The target was a polymerase beta nucleotidyltransferase domain-containing protein from Gammaproteobacteria.

Target sequence (residues cited without a prefix): MTLTGLACYDFVSQLAALPFVEAIWLFGSRARGDHRERSDIDLAIECPSASEAQWQQVLAIVDEADTLLPIDCVRLDEESPQSPLYQAILRDRVPLYRRMTP

Starting antibody Fv (heavy chain H: and light chain L:, each numbered sequentially): VH: QITLKESGPTLVKPTQTLTLTCTVSGFSSYLNRMHWIRQPPGKALEWLGVIRNRGFIYYNAAFMSRLTITKDNSKNQVVLTMNNMDPVDTATYYCARGEILHGAIAYWGQGTLVTVSS VL: DIQMTQSPSSLSASVGDRVTITCKASQDIDDDLAWYQQKPGKAPKLLIYDASNRETGVPDRFSGSGYGTDFTFTISSLQPEDIATYFCQQYYEYPFTFGQGTKLEIK

Structure prediction before any mutation:
């Protein structure tokens, strides 16, 4: 998976290095292209096999990220497919990382 | 389903420090857009502050000198500390959470009444 | 700080009536306005976000409209369970601020 733009931040690489992270999606205004310079970074993380402790590793990386921008972080595999949030993410999302199957 | 529960003392003496803990549970066990809001008896709601991901905190300037909001992701807890309590601070205190999709405050705890009295 | 002025402060209506409550912001807040229902002794419940969108699970009789400074909340056909205080709240900028509320009673 090729990293682009926002994917060059250290925290994105740190998340992608976690073996249980299957995908990292950008959503919200930055994915739509209608954001301002100071807009949030909205991330949806797919990690269907992650334990609660592993999910806390994701949150710790996000909390110490090398940007000054606020980050929203959603665990996508735990969102109901019927929720408005899940549907909005699927509609707008742009990949920052996807784990490739050999 | 996200649920929020405030816990802490219900009676505080003037000048003492109030500490309230909000425990969050649900499928998405992450702490972002967590607000503290209070409501004096019979009066309007007053927004106290918010803590975001990455520890960004915004306080209402009216309370800023006495107010600290912290979080612990591993315990799913957000903590409000308010110094130098006064009888006018008697209110029901709510923890609440903003909805990611639109940002409005969609999830509220049941609230806890804190009485400040000698 | 953005002041939210709500009217009327109280109102009585009959079951089946159309009820209208207004909220005015002291400055332009786009559509960053929410409406809440609060029953005695309970936490507020979000009904309307972004001025006009119903939150999930909110009955169709509740609606909102407006943009900028003038906002309207409507209950199209009042029901007995709608006895509550209703208030608006802006989330355009910090600090978030609330209207003083409209106490709704049924005759």
């Amino acid at each position: 998976m090729t990293l682009t733009g926002l994917a060059c931040y250290d925290f994105v690489s740190q998340l992608a290095a976690l073996p249980f992270v299957e995908a990292i999606w950008l959503f919200g205004s930055r994915a739509r292209g209608d954001h301002r310079e100071r807009s949030d970074i909205d991330l949806a993380i797919e990690c269907p096999s992650a334990s609660e402790a592993q999910w806390q590793q994701v949150l710790a990386i996000v909390d110490e990220a090398d940007t000054l921008l606020p980050i929203d972080c959603v665990r996508l595999d735990e969102e109901s497919p019927q929720s408005p949030l899940y549907q909005a993410i699927l509609r707008d999302r742009v990949p920052l990382y996807r784990r490739m199957t050999p | 389903q996200i649920t929020l529960k405030e816990s802490g003392p219900t009676l505080v003496k003037p000048t003492q420090t109030l500490t309230l803990t909000c425990t969050v549970s649900g499928f998405s066990s992450y702490l972002n857009r967590m607000h503290w809001i209070r409501q004096p008896p019979g009066k309007a709601l007053e927004w106290l502050g918010v803590i975001r991901n990455r520890g960004f905190i915004y306080y209402n300037a009216a309370f800023m000198s006495r107010l600290t909001i912290t979080k612990d992701n591993s315990k799913n807890q957000v903590v409000l500390t308010m110094n130098n309590m006064d009888p006018v601070d008697t209110a029901t205190y709510y923890c609440a959470r903003g909805e990611i999709l639109h940002g409005a405050i969609a999830y509220w705890g049941q609230g806890t009444l804190v009485t400040v009295s000698s | 700080d953005i002041q939210m002025t709500q009217s009327p402060s109280s109102l009585s209506a009959s079951v089946g009536d159309r009820v209208t409550i207004t909220c005015k912001a002291s400055q332009d807040i786009d559509d960053d306005l929410a409406w809440y229902q609060q029953k005695p002794g309970k936490a507020p419940k979000l009904l309307i976000y972004d001025a006009s969108n119903r939150e999930t699970g909110v009955p169709d009789r509740f609606s909102g409209s407006g943009y900028g400074t003038d906002f309207t909340f409507t209950i199209s056909s009042l029901q007995p369970e709608d006895i509550a205080t209703y208030f608006c709240q802006q989330y355009y900028e910090y600090p978030f601020t609330f209207g003083q509320g409209t106490k709704l009673e049924i005759k």

All the complexes were modeled, so every structure and binding outcome here is a prediction rather than a measurement.

## Trial 1: H:N53R

H:N53, in CDR-H2, lay against target I71 and hydrogen-bonded to its backbone. Replacing it with arginine was expected to hurt binding, so the starting design remained the incumbent, the best so far. The variant could not be placed reliably on the target. Possibly a long, charged side chain did not fit where a small amide had met the target strand.

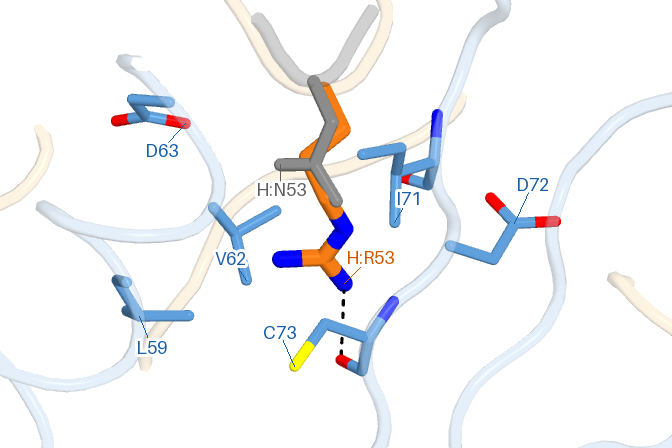
H:N53R near target I71, D72 and C73, with the old side chain in gray, the new one in orange and target residues in blue. In every panel, a dashed line is a polar contact in that particular model; a bond that most other predictions lack is treated as absent in the text.

## Trial 2: H:R54N

The neighboring H:R54 contacted target D63, A65 and I71. It hydrogen-bonded to the backbones of A65, T67 and L69, while its own backbone bonded to D63. With asparagine here, the design was predicted to bind far more tightly and became the incumbent.

H:N54 nestled against V62, P70 and I71 and bonded to the backbones of L69 and I71. H:N53 moved its backbone bond from I71 to C73, H:N32 gained packing against D72, and H:Y30 let go of L59 and C73. The short amide probably let the loop pair more snugly with the target backbone.

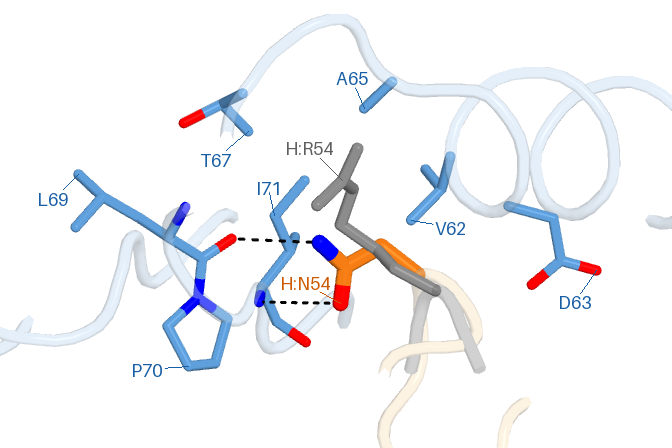
H:R54N with target V62, D63, A65, T67, L69, P70 and I71.

## Trial 3: H:I100L

In CDR-H3, H:I100 rested on target F27, D72 and L85. Its isomer leucine was disfavored by the calculation and was not kept. Leucine still met D72 and L85 but missed F27, and H:L101 lost A88. Isoleucine's branching close to the backbone seemed to match this largely hydrophobic patch better.

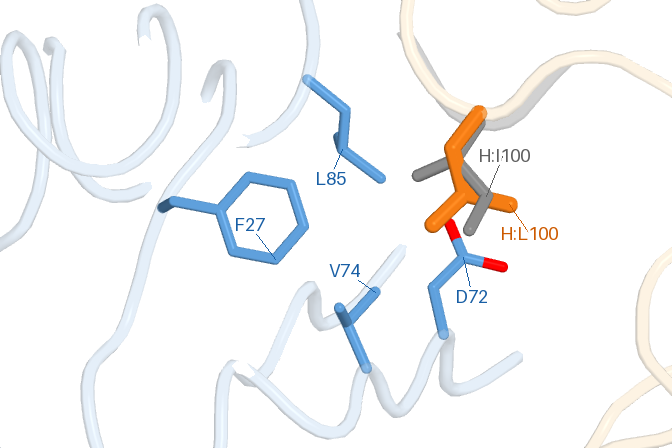
H:I100L among target F27, D72, V74 and L85.

## Trial 4: H:N32P

H:N32, in CDR-H1, both touched and hydrogen-bonded to target D72. The predicted effect of proline was negative, and the incumbent stood.

Proline made no lasting target contact. H:N53 lost C73 and H:N54 lost V62, although H:F27 reached E78 and the H:N54 backbone bonded to D63. Proline cannot donate a hydrogen bond, and its rigid ring may also have shifted how the loops sat.

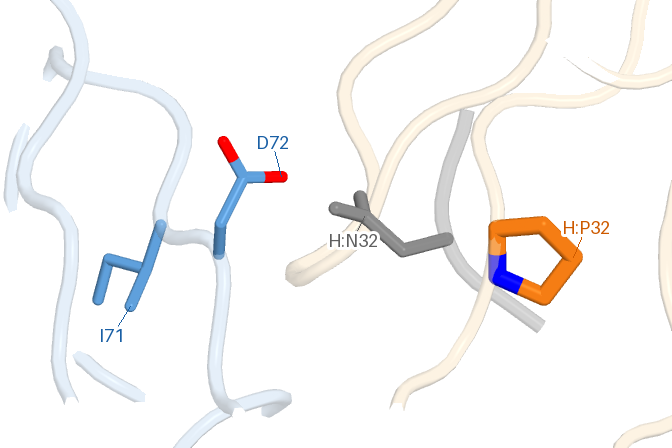
H:N32P beside target I71 and D72.

## Trial 5: H:L101W

H:L101 of CDR-H3 lay along a target helix at P84, L85 and A88. The tryptophan variant was expected to be a much weaker binder and was dropped. It held P84 and L85 but not A88. That loss alone hardly explained so large an effect, though the broad indole may have fitted the helix surface poorly.

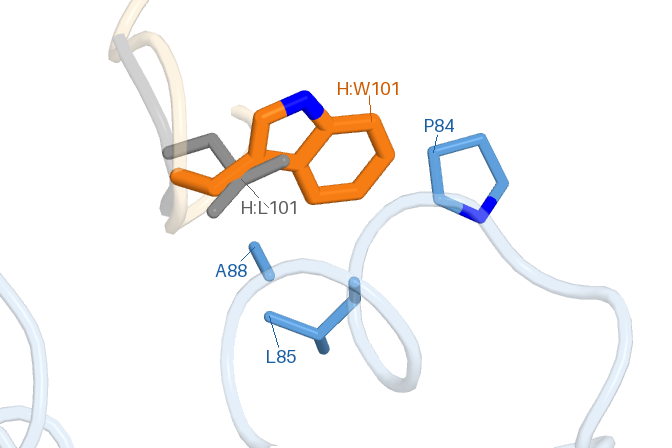
H:L101W with target P84, L85 and A88.

## Trial 6: H:R52I

H:R52, in CDR-H2, formed salt bridges with target D40 and D72 and leaned on P70. Isoleucine was expected to hurt, so arginine stayed.

Only the P70 contact survived at this position. H:N53 moved its backbone bond back to I71, H:N54 lost its bond to I71, and H:F56 lost L69. A new salt bridge from L:D30 to target R36 apparently could not make up for removing a positive charge beside the two aspartates.

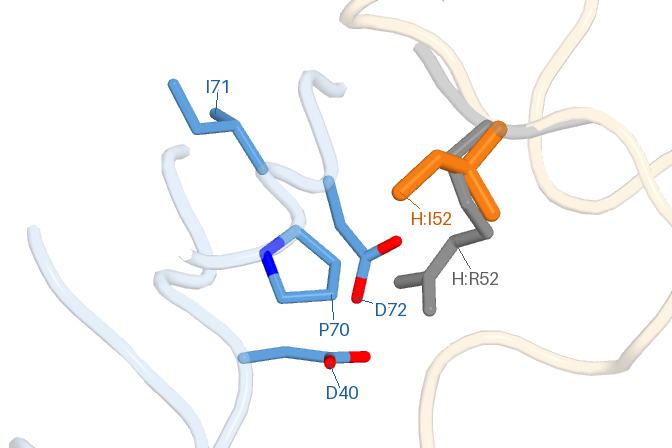
H:R52I near target D40, P70, I71 and D72.

## Trial 7: H:N53Y

In the incumbent, H:N53 touched target C73 and hydrogen-bonded to its backbone. With tyrosine in its place, the design was predicted to bind more weakly and was set aside. The ring contacted L59, V62 and C73, but the backbone bond vanished, as did the packing of H:N32 against D72. Added hydrophobic contact seemed a poor trade for a well-placed amide.

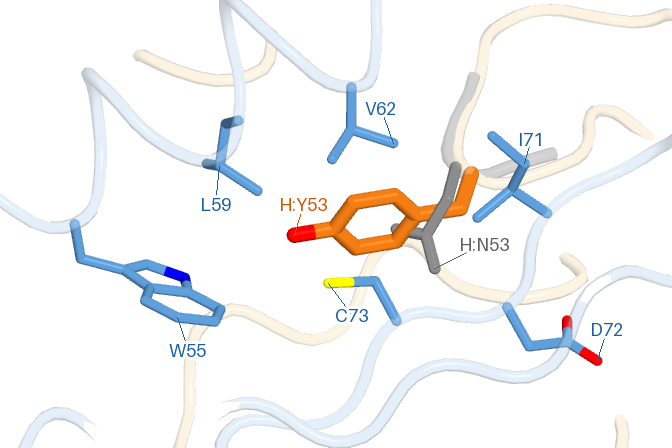
H:N53Y with target W55, L59, V62 and C73.

## Trial 8: H:N54E

This trial put glutamate at H:N54, which sat against target V62, P70 and I71 and bonded to the L69 and I71 backbones. The calculation disfavored the replacement, and asparagine remained.

Glutamate only grazed D63, and H:N53 lost C73 while H:Y30 picked it up. A carboxylate cannot donate hydrogen bonds as an amide does, and it may also have been repelled by D63.

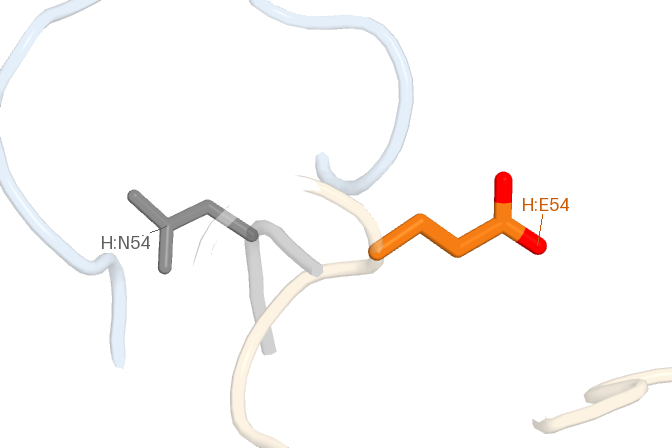
H:N54E, with the old binder laid onto the new pose.

## Trial 9: H:S29L

H:S29, in CDR-H1, only brushed target C73 and V74. Leucine had a strongly negative predicted effect and was not carried forward. No dependable pose emerged, so contacts offered no explanation. The serine may have occupied a space too tight for a larger side chain.

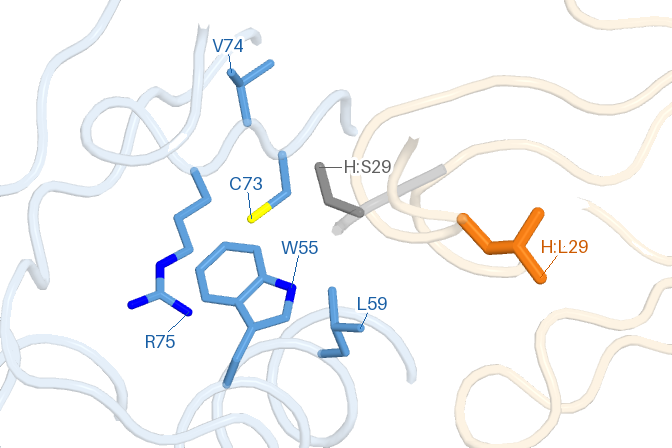
H:S29L laid onto the earlier design's pose, near target W55, C73, V74 and R75.

## Trial 10: H:N54F

Here phenylalanine replaced H:N54, the amide that contacted target V62 and P70 and bonded to the L69 and I71 backbones. This variant was predicted to bind far more weakly, leaving the incumbent in place.

The ring met only D63. H:Y30 took over the C73 contacts of H:N53, and H:N32 no longer packed against D72. As with arginine and glutamate, a larger residue here probably kept CDR-H2 from its better seating.

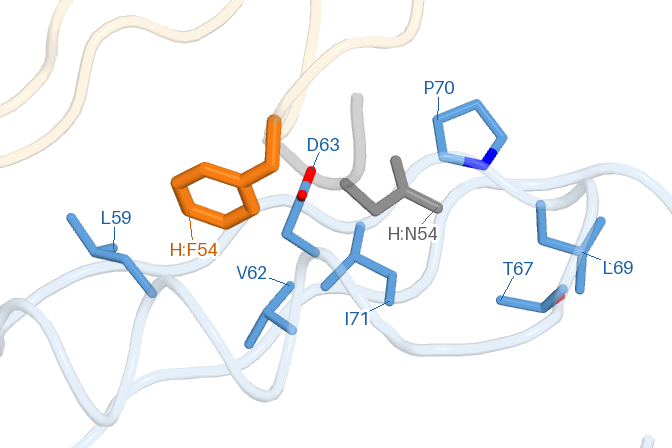
H:N54F among target V62, D63, L69, P70 and I71.

## Trial 11: H:Y58L

H:Y58, in CDR-H2, made only glancing contact with target P70. Leucine was expected to give a weaker binder, so tyrosine was retained. The new residue found no consistent partner. H:F56 lost L69 and H:N32 lost its packing against D72, while H:N53 gained contact with I71. The tyrosine may have mattered mainly by supporting its neighbors.

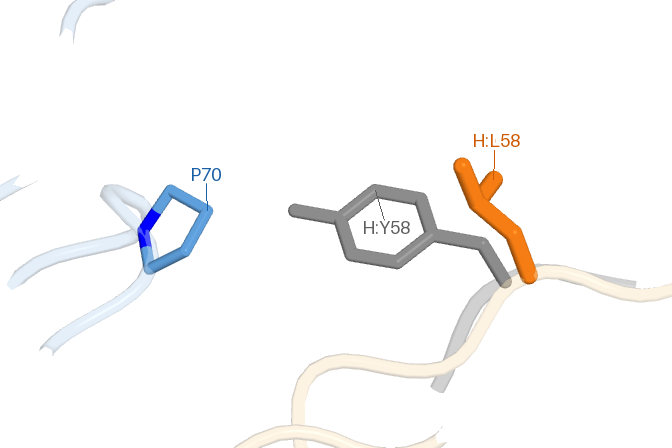
H:Y58L beside target P70.

## Trial 12: H:N32H

Histidine was tried at H:N32, the CDR-H1 hydrogen-bond partner of target D72. It was strongly disfavored by the calculation and discarded. The modeled complex was too uncertain to read. Histidine can form hydrogen bonds too, so its ring's size or geometry was a plausible cause.

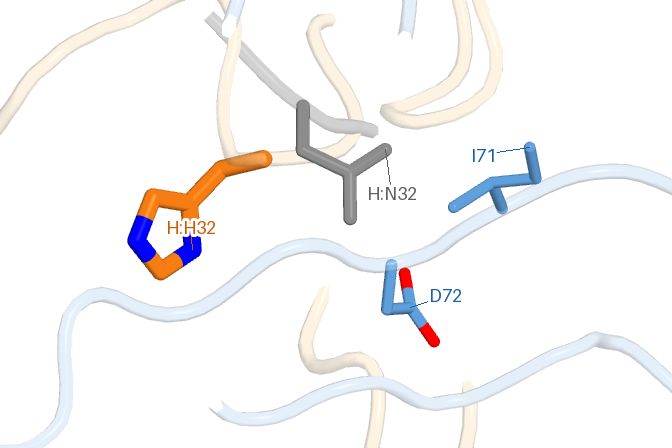
H:N32H laid onto the earlier design's pose, with target I71 and D72.

## Trial 13: H:S29M

H:S29, in light contact with target C73 and V74, was changed to flexible, unbranched methionine. The replacement was expected to hurt badly, and serine stayed. As with leucine, the variant had no trustworthy placement, suggesting that bulk or the lost hydroxyl mattered more than branching.

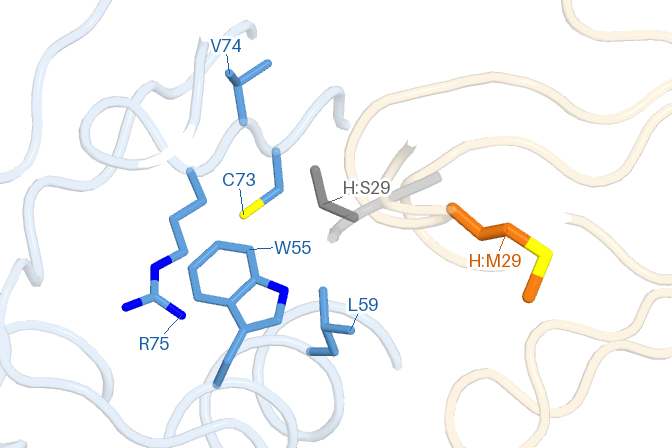
H:S29M laid onto the earlier design's pose, near target W55, C73, V74 and R75.

## Trial 14: H:R52K

Lysine offered the same charge as H:R52, which bridged target D40 and D72 and touched P70. The predicted effect was negative, and the incumbent was unchanged.

Lysine kept D40 and P70 but not D72. H:R33 lost its own salt bridge to D40 and settled against D72, H:N32 lost its packing there, and the C73 backbone bond passed from H:N53 to H:Y30. Charge alone seemed insufficient, probably because arginine's broad guanidinium group could span both aspartates.

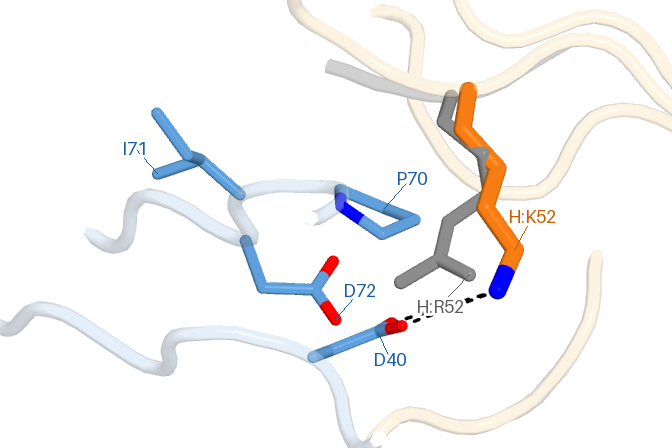
H:R52K with target D40, P70, I71 and D72.

## Trial 15: H:N32Y

Tyrosine took the place of H:N32, which lay against target D72 and hydrogen-bonded to it. The design was expected to be a far weaker binder and was not adopted. It could not be positioned with any certainty. Taken with proline and histidine, this suggested that the site suited a small polar side chain and had little room for an aromatic ring.

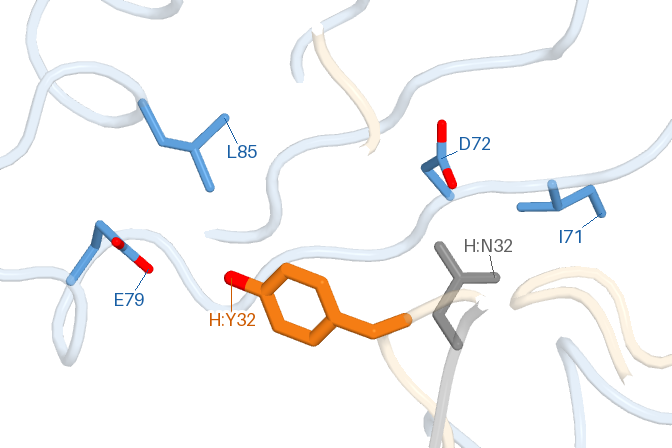
H:N32Y laid onto the earlier design's pose, near target I71, D72, E79 and L85.

## Trial 16: H:N53Q

H:N53, touching target C73 and bonded to its backbone, was lengthened by one methylene to glutamine. This replacement was expected to help, and the variant, still carrying H:R54N, became the incumbent.

H:Q53 made the same contacts with C73, while H:N32 lost its packing against D72, so the contacts did not explain the gain. The extra reach may have improved hydrogen-bond geometry without arginine's charge or tyrosine's bulk.

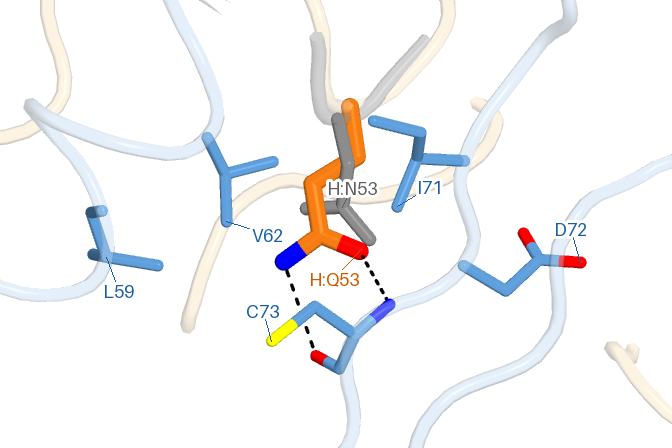
H:N53Q among target L59, V62, I71, D72 and C73.

## Trial 17: H:F56D

H:F56, in CDR-H2, covered target loop residues L68, L69 and P70. With aspartate there, the design was predicted to bind much more weakly, so phenylalanine was kept. Aspartate scarcely reached L68, and H:N54 lost both its P70 contact and its bond to the I71 backbone. A small, charged group probably could neither cover this nonpolar loop nor steady its neighbors.

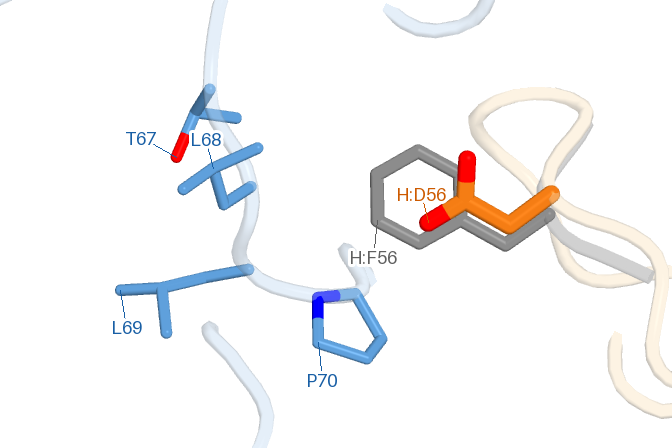
H:F56D beside target T67, L68, L69 and P70.

## The resulting design

The best design overall was H:N53Q + H:R54N. It was predicted to bind far more tightly than the start, with moderate confidence in the modeled interface.

Final sequence: VH: QITLKESGPTLVKPTQTLTLTCTVSGFSSYLNRMHWIRQPPGKALEWLGVIRQNGFIYYNAAFMSRLTITKDNSKNQVVLTMNNMDPVDTATYYCARGEILHGAIAYWGQGTLVTVSS VL: DIQMTQSPSSLSASVGDRVTITCKASQDIDDDLAWYQQKPGKAPKLLIYDASNRETGVPDRFSGSGYGTDFTFTISSLQPEDIATYFCQQYYEYPFTFGQGTKLEIK

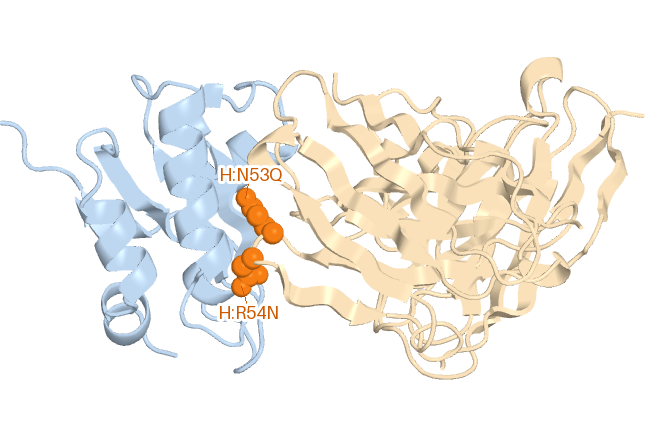
The whole final complex, with the target in pale blue, the binder in pale orange and the side chains changed by H:N53Q + H:R54N as orange spheres.

## What the predictions favored

Along the target backbone from L69 to C73, the predictions favored neutral amides: H:Q53 bonding to C73, and H:N54 to L69 and I71. The charged and aromatic residues tried at those positions fared worse. Target D40 and D72 were paired with H:R33 and H:R52, and even lysine fell short at the latter.

Hydrophobic side chains of the right shape flanked this polar center. H:F56 covered L68 to P70, H:I100 met F27 and L85, and H:L101 lay on the helix at P84, L85 and A88. Other contacts went untested: H:F27 with E78, framework H:K71 with D63, and framework H:N73 with Q56, L59 and D63.

The calculations argued against putting an acid at H:F56, changing the branching of H:I100 or enlarging H:L101 to tryptophan. Residues outside the final design's main contacts mattered too: the predictions favored keeping H:Y58 aromatic, and avoiding larger hydrophobic side chains at H:S29 and rings at H:N32.